The target is the acyl-CoA thioester hydrolase YbgC from Spirochaetota, or possibly one domain of it: MHIFPVRVYYSDTDCGGIVYHARYLDFAEHARTELLREIAQRHRFDGNQSAMLNLSKTGFVVKSITIDYRKPAKLDDLLEVRTTVTSMKRFSMTLTQQVFKDEDLIADLLVKVAAIHLDTLKPQPLGDDLQKAFLGG

The starting design is a minibinder of 69 residues: GEEEEKREILEALADDFEDWDDGEPSEWLMNMYKSLLKDYGDEEFIKKIEKAKGWTEIRNIIVEYLKQQ

Co-folded model of the target and the binder:
């Protein structure tokens, strides 16, 4: 499970001071980006050049997101986006992303992403080392 | 060899699609996968893939093709 902290700013809220619902999608995306950064840094540190090359050529596109809004969040709240890869396949993966304020579940996301090759824009298979990195931790 | 690698890719793609719903699929995303799949079959397979309108149909075309190989 990966944890990404998020502070709610004015630009994240509507006129009532409640987080605008679309902002949760951006919080979730930023959390996925930081997970990718952490995996890339781990492979660079371990000298795993095959996994680093595979990841550097790979983009991820969202196939679908399902989101349930459970409780509001407000200006200056400190949130956590908690990310777990719940299914890993050769060309895609499914992530569960939960937004918490302390122990309160604020929003719950089911995210399906597909891996693409950045140069060709065709589906890109994820190598075994990357699949293990996304599942393990 | 080359034929086993193609089979492995087709099997992996069919597995990927197993739990993808058919709602209104992204035409852009589907065309990306169709472009890849055209590298892996004969003319009849390619024609079926081009006409497919959902992930379930694409998966079924792949599975049927693999049965014939």
């Amino acid at each position: 499970m990966h944890i990404f902290p998020v502070r709610v700013y004015y630009s994240d809220t509507d006129c009532g001071g409640i987080v605008y619902h679309a902002r949760y999608l951006d919080f979730a995306e930023h959390a996925r980006t930081e997970l990718l950064r952490e995996i890339a840094q781990r492979h660079r540190f371990d000298g795993n050049q095959s996994a680093m090359l595979n990841l550097s050529k790979t983009g991820f596109v969202v196939k679908s997101i399902t989101i349930d809004y459970r409780k509001p969040a407000k200006l200056d709240d400190l949130l956590e986006v908690r990310t777990t890869v719940t299914s890993m396949k050769r060309f895609s993966m499914t992530l569960t992303q939960q937004v918490f304020k302390d122990e309160d579940l604020i929003a719950d996301l089911l995210v399906k992403v597909a891996a693409i090759h950045l140069d060709t824009l065709k589906p890109q298979p994820l190598g075994d080392d990357l699949q293990k990195a996304f599942l393990g931790g | 060899g080359e034929e086993e690698e193609k089979r492995e890719i087709l099997e992996a793609l069919a597995d990927d699609f197993e739990d993808w719903d058919d709602g209104e699929p992204s035409e852009w995303l589907m065309n990306m996968y169709k472009s890849l799949l055209k590298d892996y079959g004969d003319e009849e397979f390619i024609k079926k893939i081009e006409k497919a309108k959902g992930w379930t149909e694409i998966r079924n075309i792949i599975v049927e093709y693999l049965k014939q190989q």

The site on the target combines strands and loops. The strands provide a nonpolar surface of Val61, Val62, Ala114, Ala115 and Ile116, with Lys63, Ser87, Ser92 and Lys112 nearby. One loop carries Lys89, Arg90 and Phe91, and another carries Leu121, Lys122 and Pro123. The site thus mixes hydrophobic patches with positive charge.

The binder meets it with two helices and the loop between them. On the first helix, Ile9, Ala12, Leu13 and Asp16 gather around the target's Phe91, while Asp15 and Asp19 engage Lys89. In the binder's loop, Trp20 and Asp21 meet the target's Lys63. On the second helix, Trp28, Leu29, Met32, Tyr33 and Leu36 cover the target's strands and the loop around Pro123, and Asp39 pairs with Lys122. All structures here, and every gain, loss or lack of change, are computed rather than measured.

The first step is Leu36His, and predicted affinity is about the same. Leu36, on the binder's second helix, rests against the target's Pro123, and histidine keeps that contact. Elsewhere the binder's Trp20 gains contact with Ser92 and Ala114, while its Ile9 leaves Phe91 and its Tyr33 leaves Ala114. The position seems to accept a more polar ring without profiting from it, and the starting design is retained.

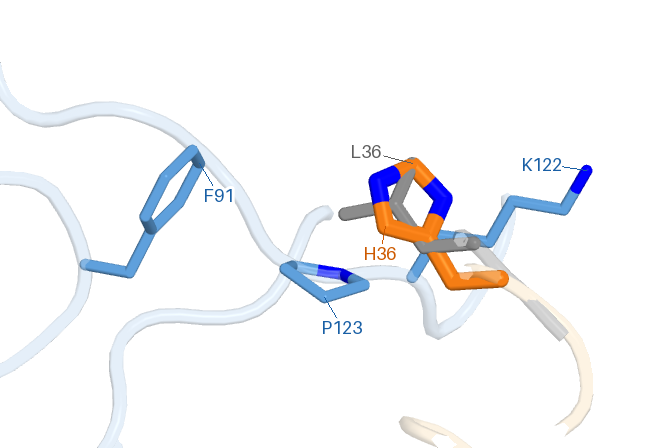
Leu36His near the target's Phe91, Lys122 and Pro123, with the old side chain in gray, the new one in orange and target residues in blue. Each close-up shows one of several predicted models, with close polar atoms joined by dashes; the text counts only contacts that most of the models share.

Leu29Met also leaves predicted affinity essentially unchanged. On the second helix, methionine lies against the target's Lys63 just as leucine does, and the binder's Asp21 loses its salt bridge to that lysine. Exchanging one aliphatic side chain for another of similar size reaches no new surface, and the edit is dropped.

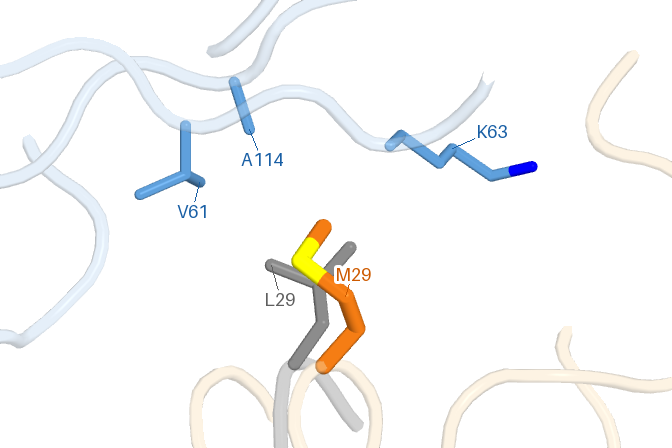
Leu29Met with the target's Val61, Lys63 and Ala114.

With Leu29Phe and Tyr33Phe together, predicted affinity is higher. Where Leu29 touches only the target's Lys63, the phenyl ring also reaches Val61, Val62 and Ala114. One turn along the helix, Phe33 keeps the tyrosine's contacts with Ala114 and Pro123 while shedding its hydroxyl. The binder's Ile9 picks up the target's Pro125, and the Asp21 salt bridge to Lys63 is again lost. Broader nonpolar coverage of the strands is a plausible reason for the gain, although this step cannot divide the credit between the edits. Both enter the best design so far.

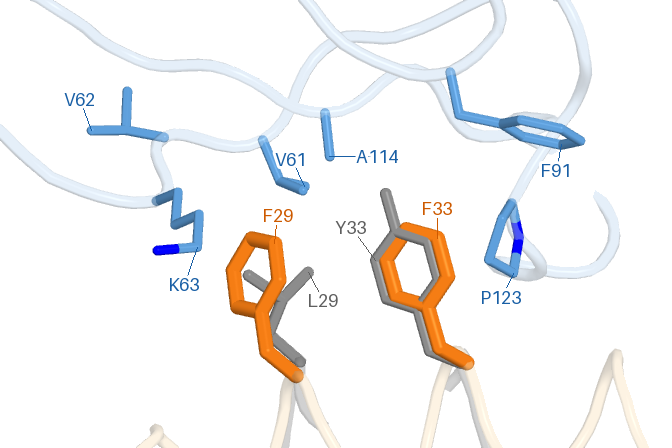
Leu29Phe and Tyr33Phe with the target's Val61, Val62, Lys63, Phe91, Ala114 and Pro123.

The next edit, Leu36Phe, makes no clear difference to predicted affinity. Leu36 now touches the target's Phe91 as well as Pro123, and phenylalanine touches the same residues. The binder's Trp20 gains contact with Ser92, while its Asp39 loses the salt bridge to Lys122. The extra bulk finds no additional partner, and leucine stays.

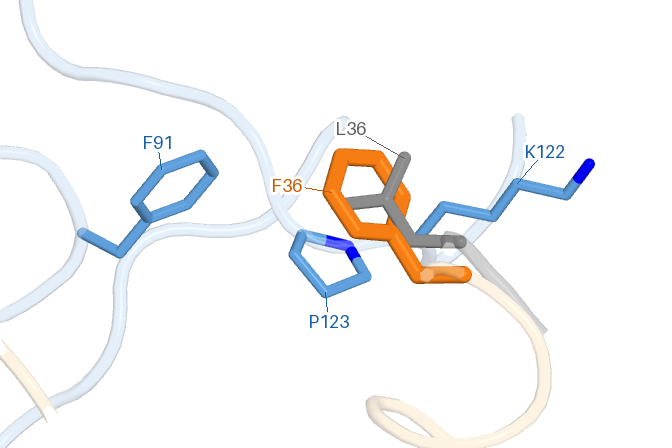
Leu36Phe beside the target's Phe91, Lys122 and Pro123.

Predicted affinity is higher after Gly23Asn. This position lies in the binder's connecting loop, and neither glycine nor asparagine makes a steady contact with the target. The only new contact is at a distance, between the binder's Phe33 and the target's Phe91. Asparagine is less flexible than glycine and might help the loop position the helices, but the contacts do not establish a cause. Asn23 is carried forward.

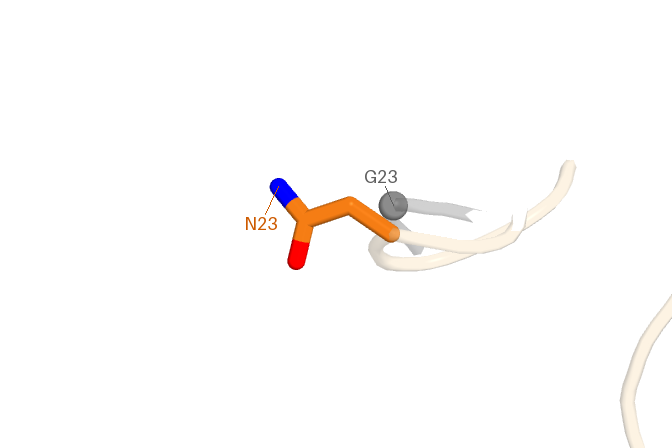
Gly23Asn, with no target residue close enough to be drawn.

Phe33Tyr restores the original residue at that position, and predicted affinity is lower. Phe33 sits among the target's Phe91, Ala114 and Pro123, whereas tyrosine keeps only Pro123. The side chains differ by just a hydroxyl, which is costly to bury without a hydrogen-bond partner and may push the ring out of this nonpolar recess. The reversal shows that Phe33 contributes in its own right to the best design so far, where it remains.

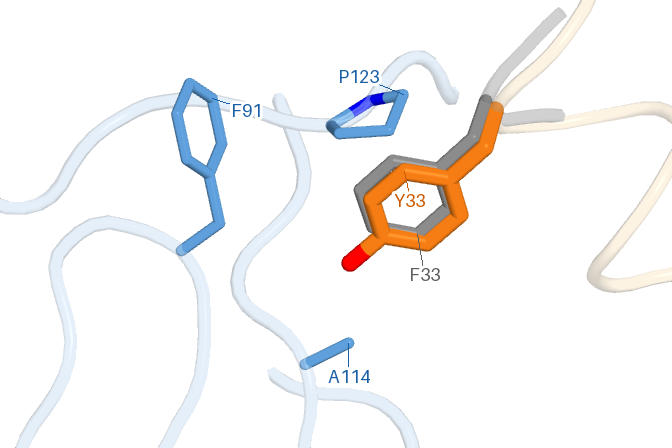
Phe33Tyr with the target's Phe91, Ala114 and Pro123.

For Asp19Lys, predicted affinity is lower. Asp19, at the end of the binder's first helix, forms a salt bridge with the target's Lys89, and the lysine that replaces it has no lasting contact. The binder's Asp15 forms a bridge to Lys89 instead, but this apparently does not make up for reversing a charge beside a basic loop. Aspartate is kept.

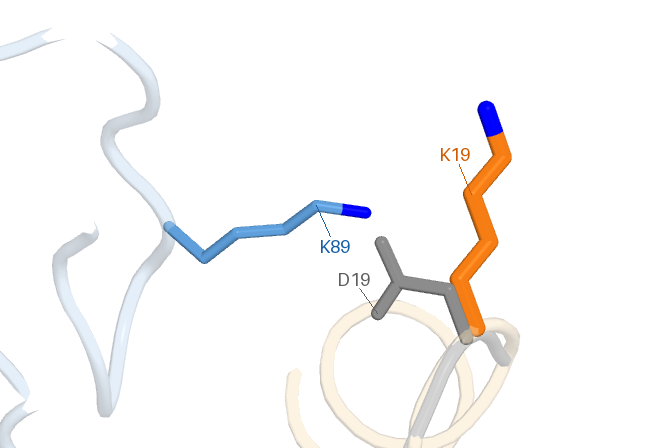
Asp19Lys and the target's Lys89.

Leu13Ser and Trp28Asp are made in one step, and predicted affinity is far lower. In the best design so far, Leu13 on the first helix leans on the target's Phe91, and Trp28 on the second covers Val61. The variant cannot be placed reliably on the target, so its contacts are unknown. Replacing large hydrophobic side chains with small polar ones probably weakens both helices' hold, and may disturb the binder's own fold. Either edit could be responsible, and neither is retained.

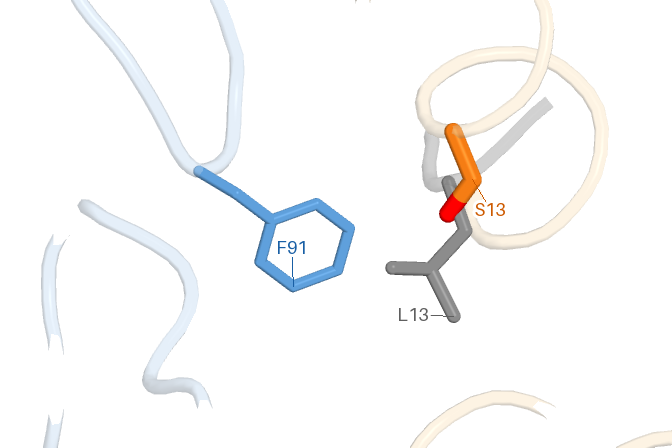
Leu13Ser beside the target's Phe91.

Combining Ala12Gln with Asp19Glu gives lower predicted affinity. On the first helix, Ala12 fits against the target's Arg90 and Phe91, but glutamine touches only Arg90. Glu19 preserves the salt bridge to Lys89, and the binder's Asp15 trades a backbone hydrogen bond for a salt bridge to the same lysine. The binder's Phe33 loses Phe91 and its Ile9 loses Pro125, although Trp20 gains Ser92. With the charge pairing intact, the longer side chains may be loosening the fit around Phe91. Their separate effects are unknown, and both are discarded.

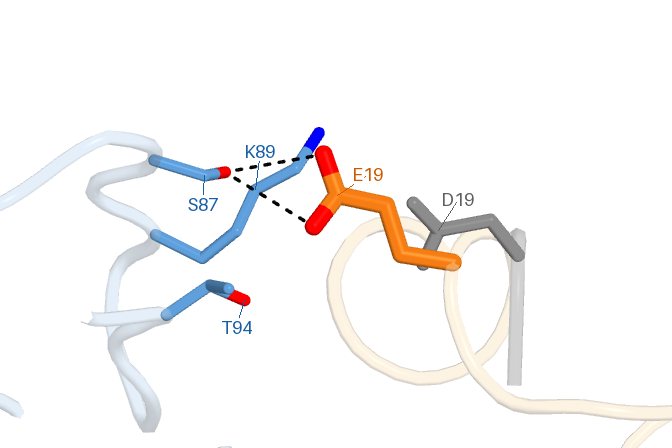
Asp19Glu with the target's Ser87, Lys89 and Thr94.

Leu36Phe returns, now with Asn23 present, and predicted affinity again holds about level. The ring has the same target partners as leucine, Phe91 and Pro123, and the binder's Trp20 once more gains Ser92. This time the Asp39 salt bridge is not lost, so that loss is unlikely to have hidden a benefit earlier. Leu36 remains in place.

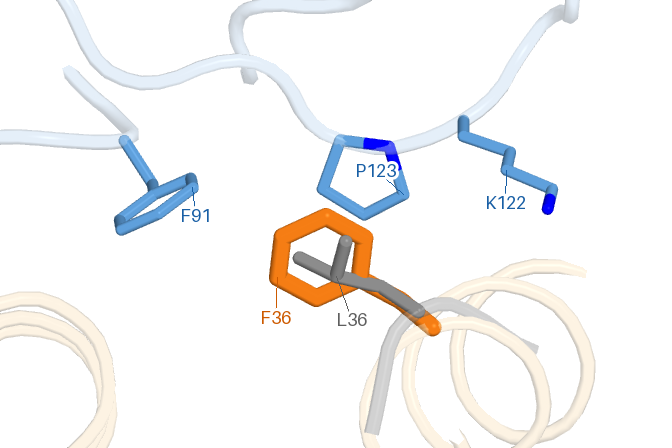
Leu36Phe, in the design carrying Asn23, with the target's Phe91, Lys122 and Pro123.

Predicted affinity is far lower with Ala12Lys. Lysine still touches the target's Arg90, but it brings a positive charge close to the arginine's own. It also gives up alanine's contact with Phe91, and the binder's Phe33 loses Phe91 too. Those same losses accompanied Gln12, which suggests that long side chains fit poorly here, with repulsion adding a further cost for lysine. The best design so far keeps Ala12.

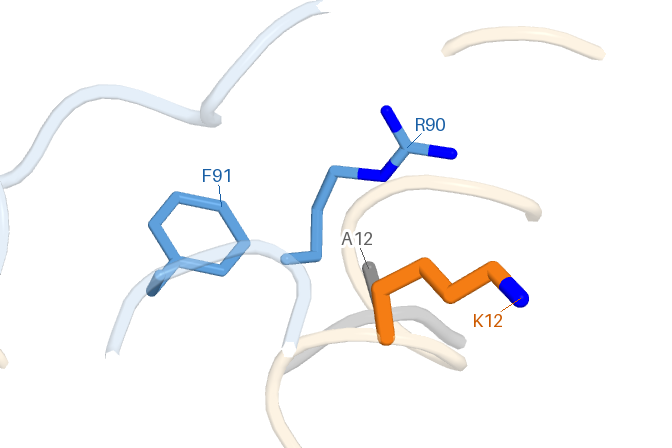
Ala12Lys facing the target's Arg90 and Phe91.

Asp16Glu leaves predicted affinity roughly where it was. Asp16, on the first helix, lies against the target's Lys89 and Phe91 and hydrogen-bonds to the backbone of Arg90, Phe91 and Ser92, as well as to the Ser92 side chain. Such a run of backbone NH groups is a natural seat for a carboxylate. Glutamate keeps the bonds to the Phe91 backbone and the Ser92 side chain, loses the others and adds a backbone hydrogen bond with Lys89. The binder's Ala12 slips away from Phe91. The loop appears to accommodate either acid, and Asp16 stays.

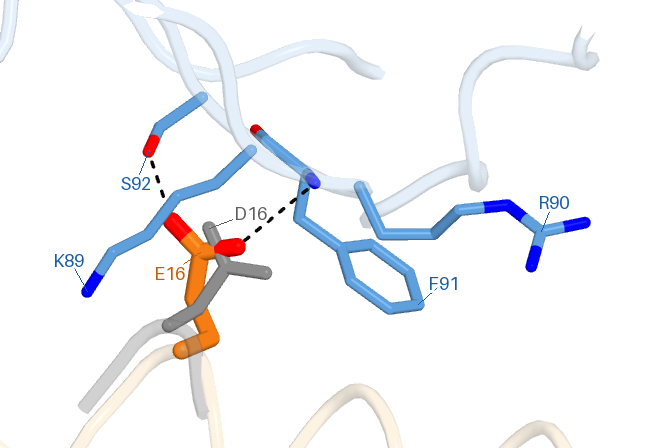
Asp16Glu at the target's Lys89, Arg90, Phe91 and Ser92.

When Asp16Glu is joined by Trp20Tyr, predicted affinity is lower. Glu16 makes the same contacts as it does alone. In the binder's loop, Trp20 lies against the target's Lys63, whereas tyrosine only grazes Lys63, Lys89 and Ser92. The binder's Ile9 and Ala12 both lose Phe91, and its Asp15 loses the backbone hydrogen bond with Lys89. Since Glu16 alone is neutral, the decline points to Tyr20, by itself or in this combination. The broader indole ring probably fills the space beside the lysine better, and the pair is set aside.

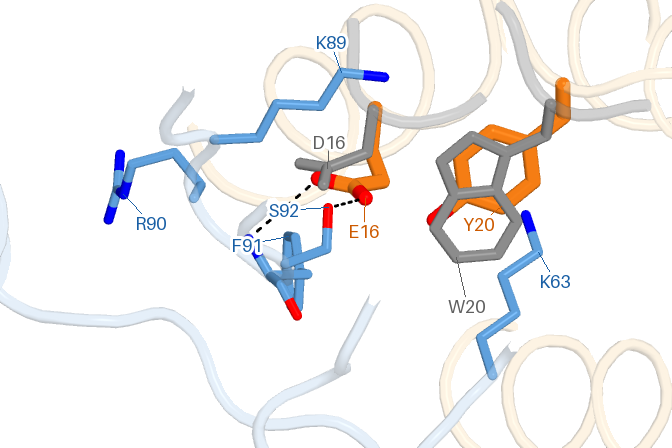
Asp16Glu and Trp20Tyr with the target's Lys63, Lys89, Arg90, Phe91 and Ser92.

The pair Trp20His and Phe33Ile yields far lower predicted affinity. No dependable binding arrangement emerges to compare with the old one, in which Trp20 meets the target's Lys63 and Phe33 meets Phe91, Ala114 and Pro123. Histidine is smaller and more polar than tryptophan, and branched isoleucine lacks the reach and flat face of a phenyl ring. Both could leave gaps, though the loss cannot be assigned to either. Trp20 and Phe33 are retained.

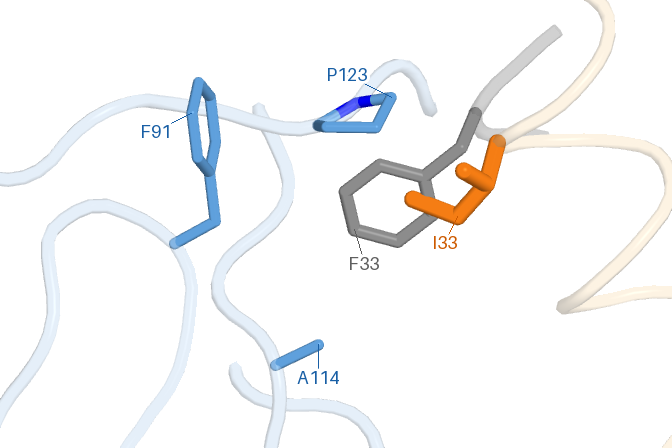
Phe33Ile with the target's Phe91, Ala114 and Pro123.

After Leu13His and Asp19Asn, predicted affinity is far lower, and the way this variant sits on the target is uncertain. Both edits fall on the first helix. One puts a polar ring where leucine meets the target's Phe91, and the other removes the charge that pairs with Lys89. Both variants with a polar residue at position 13 fare very poorly, which suggests a need for a hydrophobic side chain, but each carries a second edit that could contribute. The best design so far is unchanged.

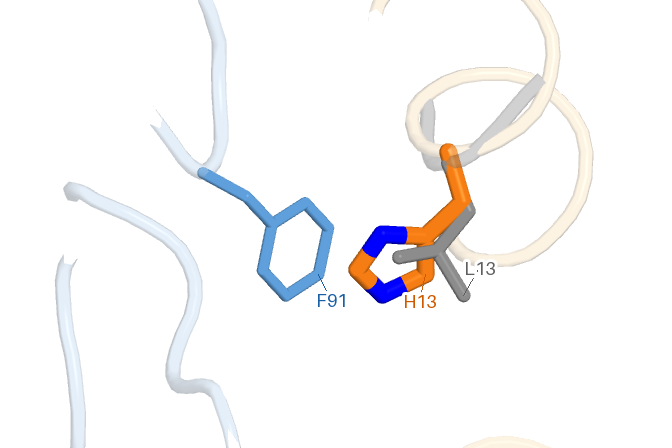
Leu13His near the target's Phe91, with the variant laid onto the earlier design's pose.

With Met32Phe, predicted affinity is higher. In the best design so far, Met32 on the second helix touches the target's Ile116 and Pro123. Phenylalanine keeps both and adds Lys122, with no contact changes elsewhere. A broad, rigid ring probably fills the space between strand and loop better than flexible methionine, and both proline and the hydrocarbon part of lysine are good partners for an aromatic face. Phe32 is adopted.

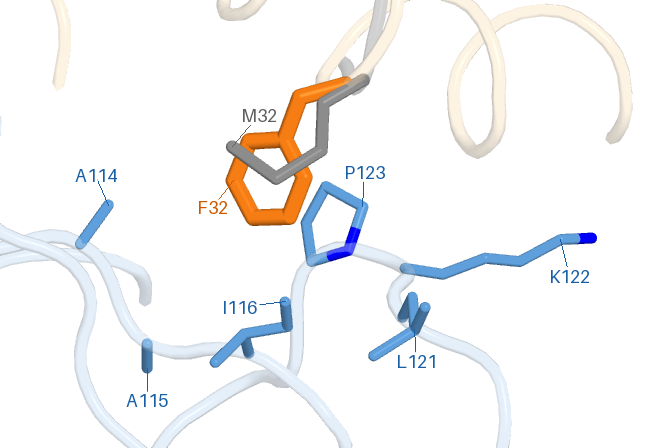
Met32Phe with the target's Ala114, Ala115, Ile116, Leu121, Lys122 and Pro123.

For Ser35Gln, predicted affinity is far lower. Ser35, a turn beyond Phe32, sits against the target's Lys122, while glutamine only brushes Leu121 and Lys122. The longer side chain may not fit where the helix passes close to this loop, but so modest a change in contacts does not explain the size of the drop. Serine is kept.

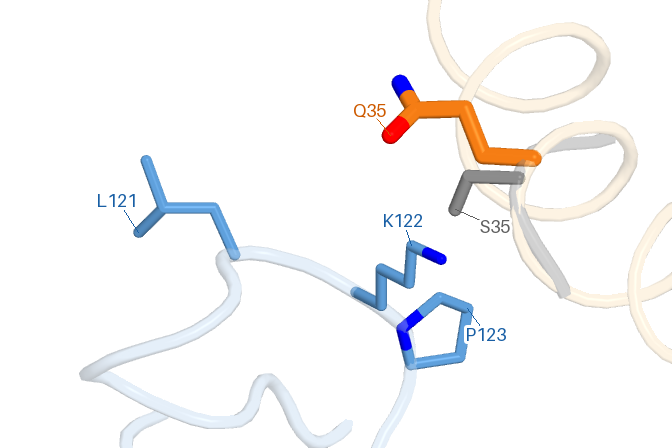
Ser35Gln near the target's Leu121, Lys122 and Pro123.

The best design overall carries Gly23Asn, Leu29Phe, Met32Phe and Tyr33Phe. Its predicted affinity is far higher than that of the start, and its interface is modelled with confidence.

Its sequence is: GEEEEKREILEALADDFEDWDDNEPSEWFMNFFKSLLKDYGDEEFIKKIEKAKGWTEIRNIIVEYLKQQ

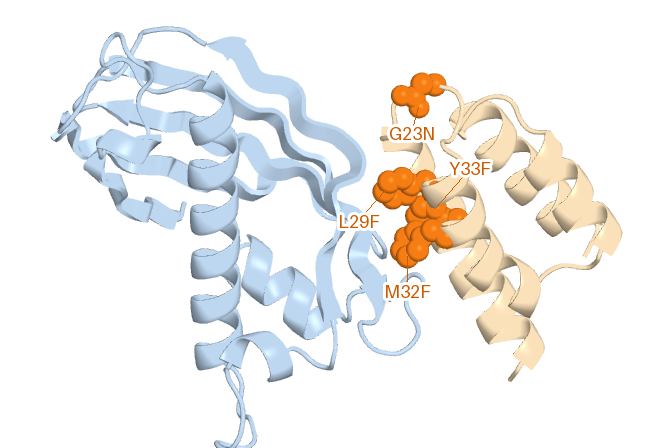
The whole final complex, with the target in pale blue, the binder in pale orange and the side chains that differ from the start as orange spheres.

Against this target, the predictions favor a second helix with a broad aromatic face. In the final model, the binder's Trp28 covers Val61, Phe29 meets Val61 and Lys63, Phe32 spans Ile116, Lys122 and Pro123, and Phe33 rests on Pro123. The evidence for phenylalanine is most direct at positions 32 and 33. Position 36 accepts leucine, histidine or phenylalanine with little difference, while position 35 favors serine over glutamine. The connecting loop does best with tryptophan at 20, beside the target's Lys63 and Ser92, and with asparagine at 23, away from the interface.

On the first helix, the predictions favor hydrophobic Ile9 and Leu13 and a small Ala12 around the target's Phe91, with aspartate or glutamate at 16 to accept hydrogen bonds from that loop. Acids complement the target's lysines: Asp15 and Asp19 pair with Lys89, Asp21 with Lys112, and Asp39 with Lys122. The changes to avoid are positive charge at 12 or 19, a ring hydroxyl at 33 and a long glutamine at 35. Judging only from paired edits, smaller or more polar replacements for Leu13, Trp20 and Trp28 also look unfavorable.